A nanobody against a bacterial GIY-YIG domain-containing protein

The most distinctive residue of this site was a phenylalanine on a strand of the target, a bacterial GIY-YIG domain-containing protein. It offered the binder, a nanobody, both a nonpolar surface to lean on and a backbone edge for hydrogen bonding. All structures here were modelled, and every statement about binding is a prediction computed from them, with nothing measured.

Target sequence: MFYTYVLRSRKNQKLYYGYTNNLEKRIVEHNSGKDDFTRHNGPWDLVYFEEFTLKTEALKQERFFKSGKGREYVRGKLNNFQIGE

Starting nanobody: EVKLVESGGGLVQPGGSLRLSCAASGFTSKIYTTGWYRQTPGKQRDLVADITSFGIIFYGDSVKGRFTISRDNTKNTVYLQMNSLKPEDTAVYYCARFAVKPGRNFVYWGQGTQVTVSS

Modelled complex:
Amino acid sequence: MFYTYVLRSRKNQKLYYGYTNNLEKRIVEHNSGKDDFTRHNGPWDLVYFEEFTLKTEALKQERFFKSGKGREYVRGKLNNFQIGE
Amino acid sequence: EVKLVESGGGLVQPGGSLRLSCAASGFTSKIYTTGWYRQTPGKQRDLVADITSFGIIFYGDSVKGRFTISRDNTKNTVYLQMNSLKPEDTAVYYCARFAVKPGRNFVYWGQGTQVTVSS
């Protein structure tokens, strides 16, 4: 499984977009301070993700998230919480 | 059936301690954040502390150094140890869980437990 994901900085509310084949490991790495950008703007929350069976689909979706229309799509998802089950 | 059950609230003197518990059941998501929020009458719920399913912790500025959040995954329970309590910590404390699933998010709230710090 491959994942396209969105992080939100607790420091400044900036969004970070990425893809991975191991979501848990990647989130821990972002919060461990290995990357200069993610270290400077941490801590980070995972706030949204989509999963794919193909790497190429996850990469395509990552490029979409980084586009103007993709950012609007993500913000719509973040504003439309479902309450309870 | 998804449930969050808070316990451990009560009346304490300034400088005292309380430990809140939030037991969760019926959740299937592996990616979530469980936390404590507090509310006084006429105000919004404020984040006190939370912990992610990955073990990442955050504290609100007013409680940092006095409160400790922890979890016991075998009991599916999150704890808030509250030390050096002040009258301004008086509030209803709510447990909340934000679950992240593919393509969508859920939020669940407990019923709340009263904490009163009074001299």
């Amino acid at each position: 499984m491959f994942y396209t994901y969105v992080l939100r900085s607790r420091k400044n509310q900036k969004l970070y977009y990425g893809y991975t084949n191991n979501l848990e490991k990647r989130i821990v790495e972002h919060n461990s301070g290995k990357d200069d950008f993610t270290r400077h703007n941490g801590p980070w929350d995972l706030v949204y993700f989509e999963e794919f069976t193909l790497k190429t689909e996850a990469l395509k979706q990552e490029r979409f998230f980084k586009s103007g229309k993709g950012r609007e799509y993500v913000r719509g998802k973040l504003n439309n919480f479902q309450i309870g089950e | 059936e998804v449930k969050l059950v808070e316990s451990g609230g009560g009346l304490v003197q300034p400088g005292g301690s309380l430990r809140l518990s939030c037991a969760a059941s019926g959740f299937t998501s592996k990616i979530y954040t469980t936390g404590w929020y507090r509310q006084t009458p006429g105000k919004q719920r404020d984040l006190v502390a939370d912990i992610t399913s990955f073990g990442i912790i955050f504290y609100g500025d007013s409680v940092k150094g006095r409160f400790t959040i922890s979890r016991d995954n075998t009991k599916n329970t999150v704890y808030l140890q509250m030390n050096s309590l002040k009258p301004e910590d008086t509030a209803v404390y709510y447990c909340a869980r934000f679950a992240v699933k593919p393509g969508r998010n859920f939020v669940y709230w407990g019923q709340g437990t009263q904490v009163t710090v009074s001299s």

Residues are numbered sequentially along each chain, not by an antibody scheme. The phenylalanine was target F49, met by CDR1 and CDR3 of the binder. CDR3 also followed the target's tail from F81 to E85, while CDR2 faced target R10 and a helix bearing E24, I27 and N31. Each mutant was made from, and compared with, the best design so far, called the template.

The first mutant, D50S, replaced a CDR2 aspartate that formed a salt bridge with target R10. It came out behind in the prediction. No reliable pose emerged, but serine is short and uncharged, and probably gave up the bridge without offering anything in return.

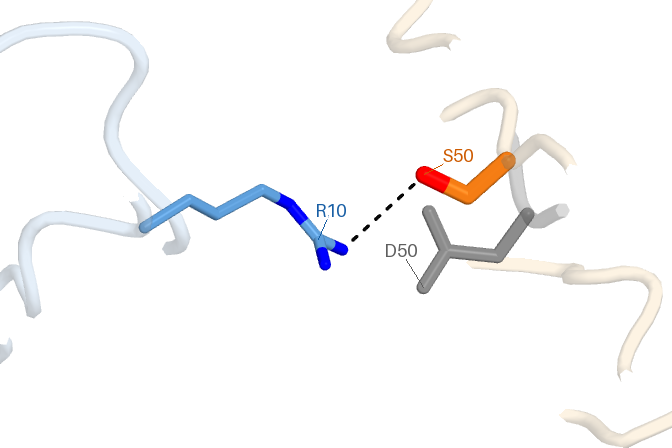
Binder D50S beside target R10, with the old side chain gray, the new one orange and target residues blue, as in all close-ups. Dashes in these pictures mark polar contacts in a single prediction; a bond that most other predictions lack is treated as absent in the text.

In CDR3, P102H replaced a proline that rested against target F49 and E51. Predicted affinity decreased sharply. The mutant could not be placed with confidence, so it is only an inference that the histidine ring was too bulky this close to the strand.

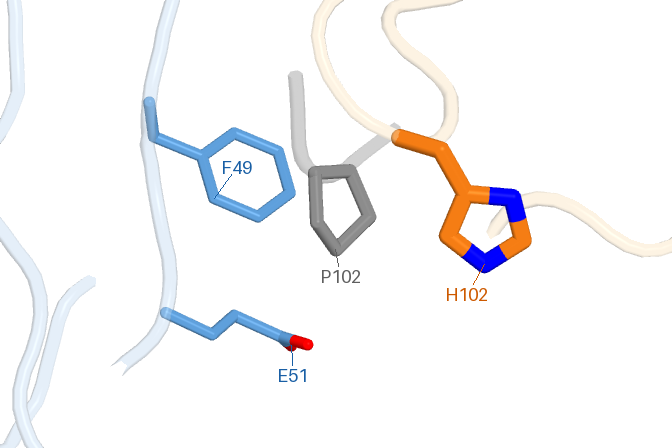
Binder P102H with target F49 and E51.

P102Y put tyrosine in place of the same proline, next to target F49 and E51. This mutant was predicted to bind more weakly. Its position on the target was uncertain, though crowding by a large ring was again plausible.

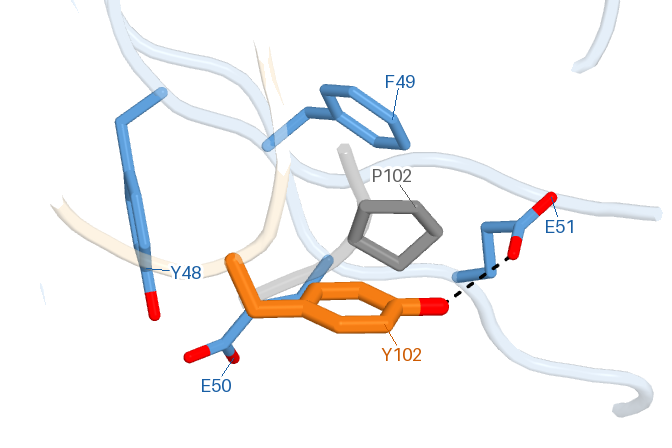
Binder P102Y with target Y48, F49, E50 and E51.

D50Y exchanged the binder's salt-bridge partner of target R10 for tyrosine. Predicted binding was reduced, and the model gave no dependable contacts. An aromatic ring can lie against arginine, but this one apparently did not make up for the lost charge.

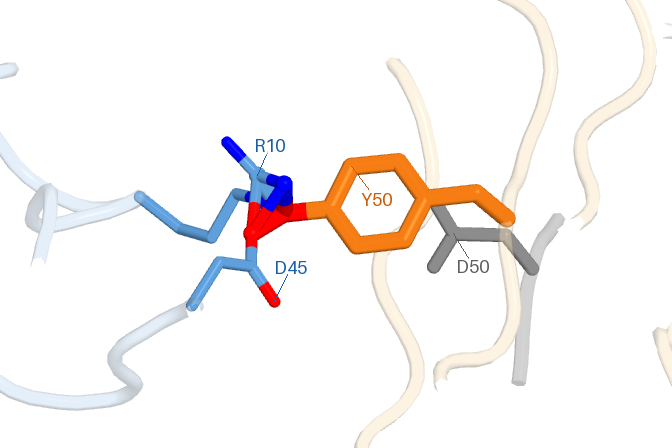
Binder D50Y with target R10 and D45.

D50W placed tryptophan at that position, again removing the aspartate that paired with target R10. Predicted binding was essentially unchanged, and the template was kept. The tryptophan lay against target R10 and D45. Elsewhere, binder T33 gained a hydrogen bond to target D45 and binder V100 reached target V47, while binder I31 lost target L23. The broad indole and these adjustments may have repaid the loss of the salt bridge where serine and tyrosine could not.

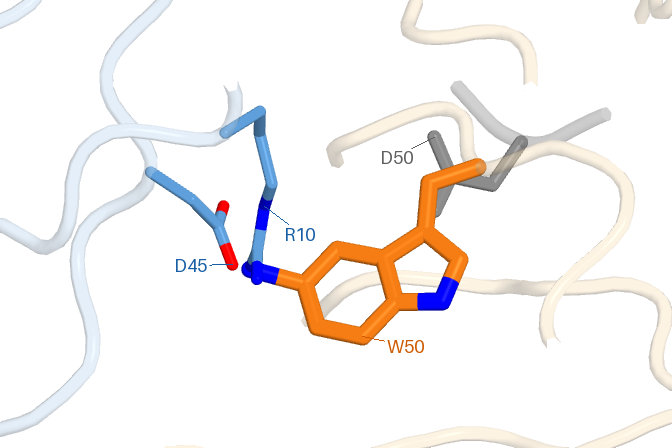
Binder D50W with target R10 and D45.

G103V added a side chain to a CDR3 glycine whose backbone was hydrogen-bonded to that of target F49. The replacement was predicted to destabilize the complex, and no trustworthy pose was found. Glycine allows close approach and backbone angles that are unfavorable for valine, and the pairing with the strand may have needed either.

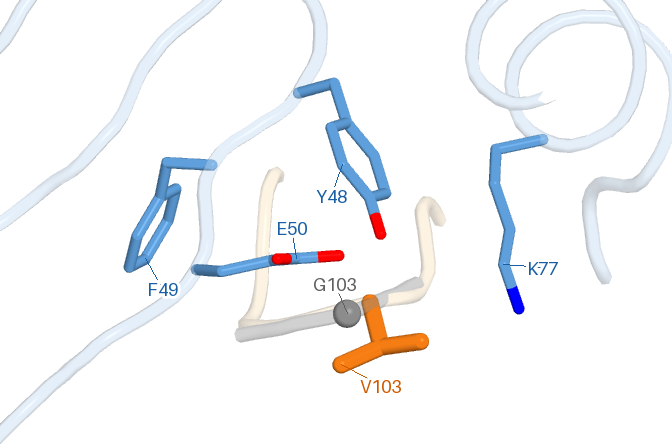
Binder G103V with target Y48, F49, E50 and K77.

P102V substituted valine for the binder proline lying on target F49 and E51. The mutant came out behind in the prediction. Its contacts remained unresolved. Valine is close to proline in size, so its branching next to the backbone may have been what suited this part of the loop poorly.

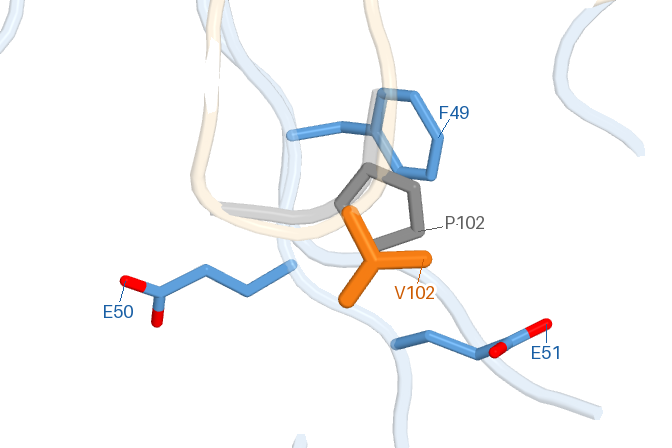
Binder P102V with target F49, E50 and E51.

P102D brought aspartate to the same proline site, opposite target F49 and E51. It was predicted to bind far more weakly. No convincing arrangement of the complex emerged, but a likely cause was repulsion between the new carboxylate and target E50 and E51.

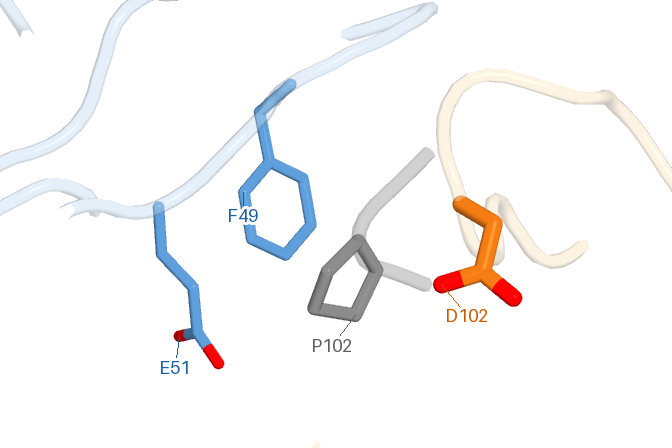
Binder P102D, laid onto the template's pose, with target F49 and E51.

V100L lengthened a CDR3 valine that touched target Y48 and F49. Predicted affinity increased, and this mutant became the template. Leucine kept those neighbors and also reached target L46 and V47, although binder I31 lost contact with target L23. Because leucine branches farther from the backbone, it could probably spread over more of this largely nonpolar strand and shield it from water.

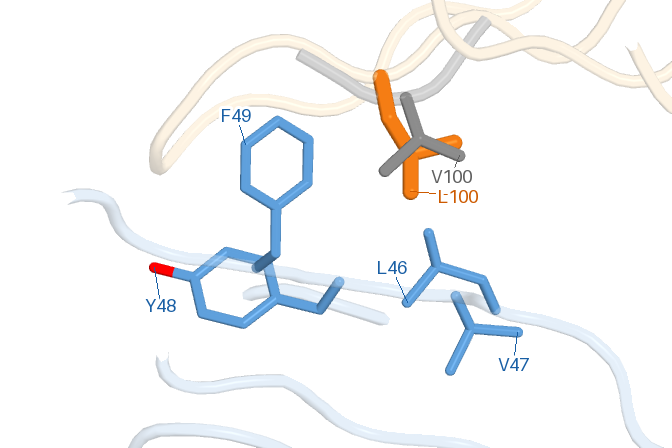
Binder V100L with target L46, V47, Y48 and F49.

N105D changed a CDR3 asparagine that hydrogen-bonded to the backbone of target V47, leaned on F81 and paired backbone to backbone with Q82. Predicted binding was reduced. Aspartate retained the contacts with target F81 and Q82 but lost the bond to V47, and binder L100 slipped away from target Y48. The two side chains have nearly the same shape, but only asparagine can normally donate a hydrogen bond, which suggests that the target backbone here called for a donor.

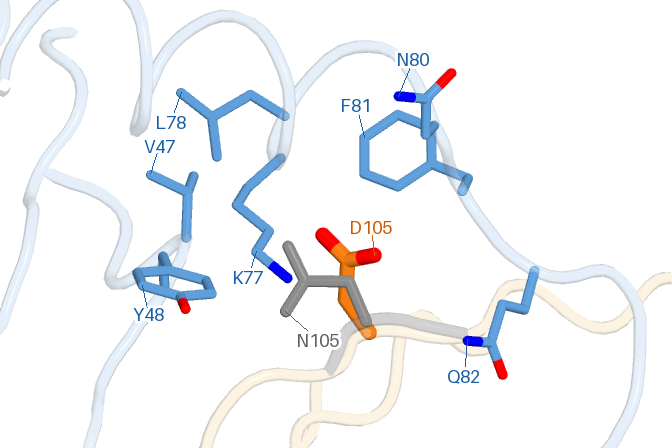
Binder N105D with target V47, Y48, K77, L78, N80, F81 and Q82.

V107L replaced a CDR3 valine that sat against target F81 and shared a backbone hydrogen bond with Q82. The mutant was predicted to bind more tightly, so the template became V100L+V107L. Leucine stayed on target F81 but lost the backbone bond, while binder F98 gained contact with target V47 and binder R104 with target Q82. The leucine's own contacts did not explain the gain, which may have come from the surrounding loop settling differently.

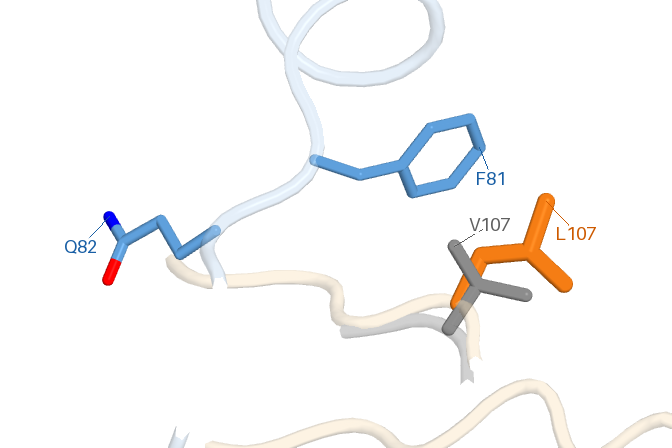
Binder V107L with target F81 and Q82.

Next door, F106L replaced a binder phenylalanine that stretched along target Q82, I83, G84 and E85. Predicted affinity decreased. Leucine touched only target Q82, and binder Y108 lost a hydrogen bond to the backbone of target G84. Binder I31 regained target L23, and binder L107 formed the backbone bond with target Q82, but these evidently did not compensate. The broad, flat ring was probably better able to cover the extended tail.

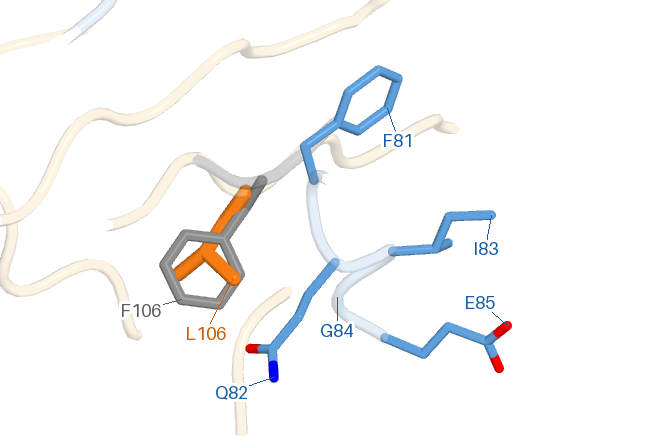
Binder F106L with target F81, Q82, I83, G84 and E85.

P102S returned to the binder proline on target F49 and E51, this time with serine. The prediction put it about level with the template, and proline was retained. Serine touched target E50 and E51 and hydrogen-bonded to the backbone of E51, perhaps offsetting the lost contact with F49. Taken with the earlier mutants, this suggested that the position tolerated a compact, uncharged residue without valine's branching.

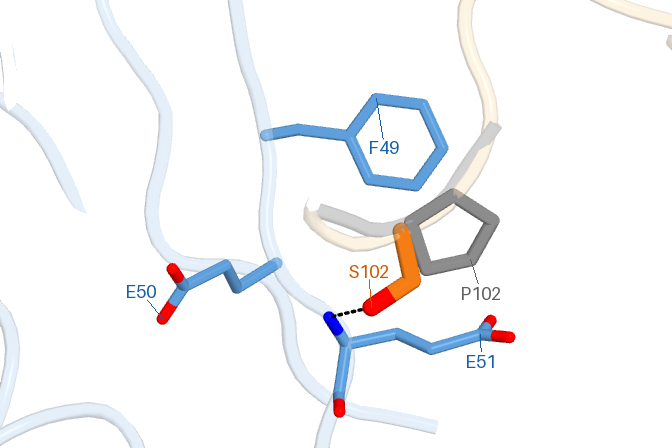
Binder P102S with target F49, E50 and E51.

In CDR2, F54M replaced a phenylalanine lying against E24 and I27 of the target helix. Predicted binding was about the same, and the replacement was not carried forward. Methionine held those contacts and extended to target V28. This patch seemed to accept a flexible nonpolar chain as readily as a ring, and the added neighbor brought no clear benefit.

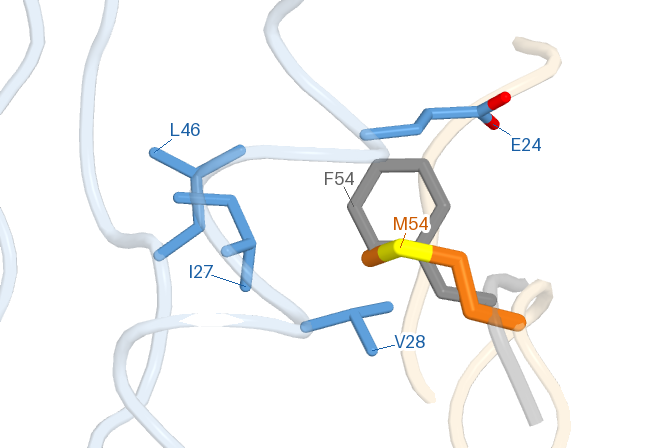
Binder F54M with target E24, I27, V28 and L46.

N105R put arginine in place of the binder asparagine that bonded to the backbones of target V47 and Q82 and touched F81. It was predicted to stabilize the complex and joined V100L+V107L in the template. Arginine preserved those interactions, added hydrogen bonds to the backbones of target K77 and L78, and lay along Y48 and L78. Carbonyl groups at the end of a helix often lack partners, so a long, positive donor probably suited this spot, consistent with the setback from aspartate. The gain came despite the like charge of target R8 nearby and the loss of binder Y108's contacts with target G84.

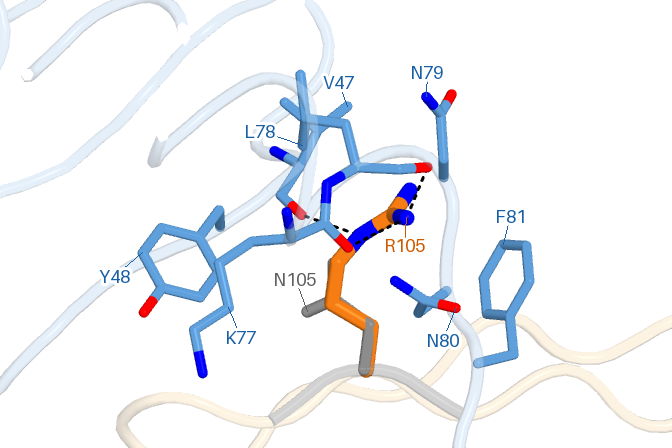
Binder N105R with target V47, Y48, K77, L78, N79, N80 and F81.

L100I exchanged the binder leucine spanning target L46, V47, Y48 and F49 for its isomer. This mutant came out behind in the prediction. Isoleucine no longer touched target Y48, though it kept the others. Like the original valine, it branches right beside the backbone, so shape appeared to matter here beyond nonpolar bulk alone.

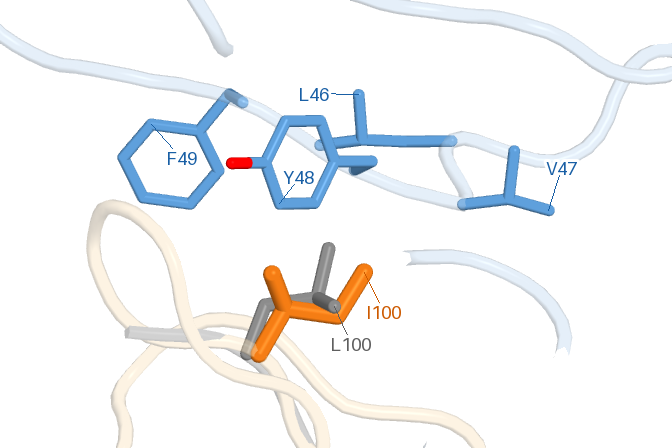
Binder L100I with target L46, V47, Y48 and F49.

F98M replaced a CDR3 phenylalanine in contact with target V47 and F81. Predicted affinity was roughly unchanged, and the template stood. Methionine touched only target F81. Binder G103 gained a hydrogen bond from its backbone to target K77, while binder L100 lost target Y48, and these gains and losses may have cancelled.

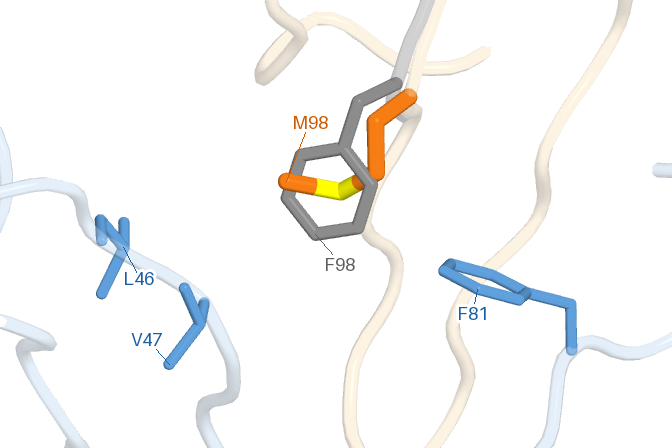
Binder F98M with target L46, V47 and F81.

The best design overall was V100L+N105R+V107L. It came out far ahead of the starting nanobody in the prediction, and its interface was modelled with confidence.

Final nanobody: EVKLVESGGGLVQPGGSLRLSCAASGFTSKIYTTGWYRQTPGKQRDLVADITSFGIIFYGDSVKGRFTISRDNTKNTVYLQMNSLKPEDTAVYYCARFALKPGRRFLYWGQGTQVTVSS

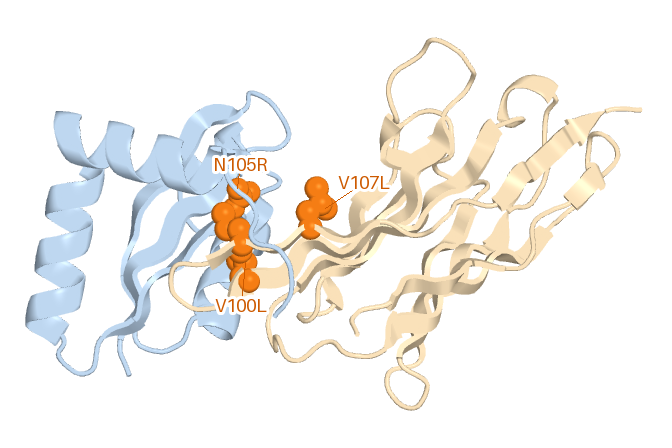
The whole final complex, with the target pale blue, the binder pale orange and the side chains of V100L+N105R+V107L as orange spheres.

Against this target, the predictions favored a CDR3 that joined the strand from L46 to F49 with the tail from F81 to E85. On the binder, that meant leucine at 100 to cover the strand, glycine at 103 to pair with its backbone, phenylalanine at 106 along the tail and leucine at 107 against target F81. Binder position 105 did best with a long hydrogen-bond donor, arginine, reaching the backbones of target V47, K77 and L78.

There was more freedom elsewhere in the binder. Position 50 could meet target R10 with aspartate or tryptophan, position 102 accepted proline or serine, and positions 54 and 98 accepted phenylalanine or methionine. The predictions disfavored serine or tyrosine at 50, valine or isoleucine at 100, valine at 103, aspartate at 105 and leucine at 106. They weighed most heavily against histidine or aspartate at 102, beside the target's glutamates, and tyrosine and valine were also best avoided there.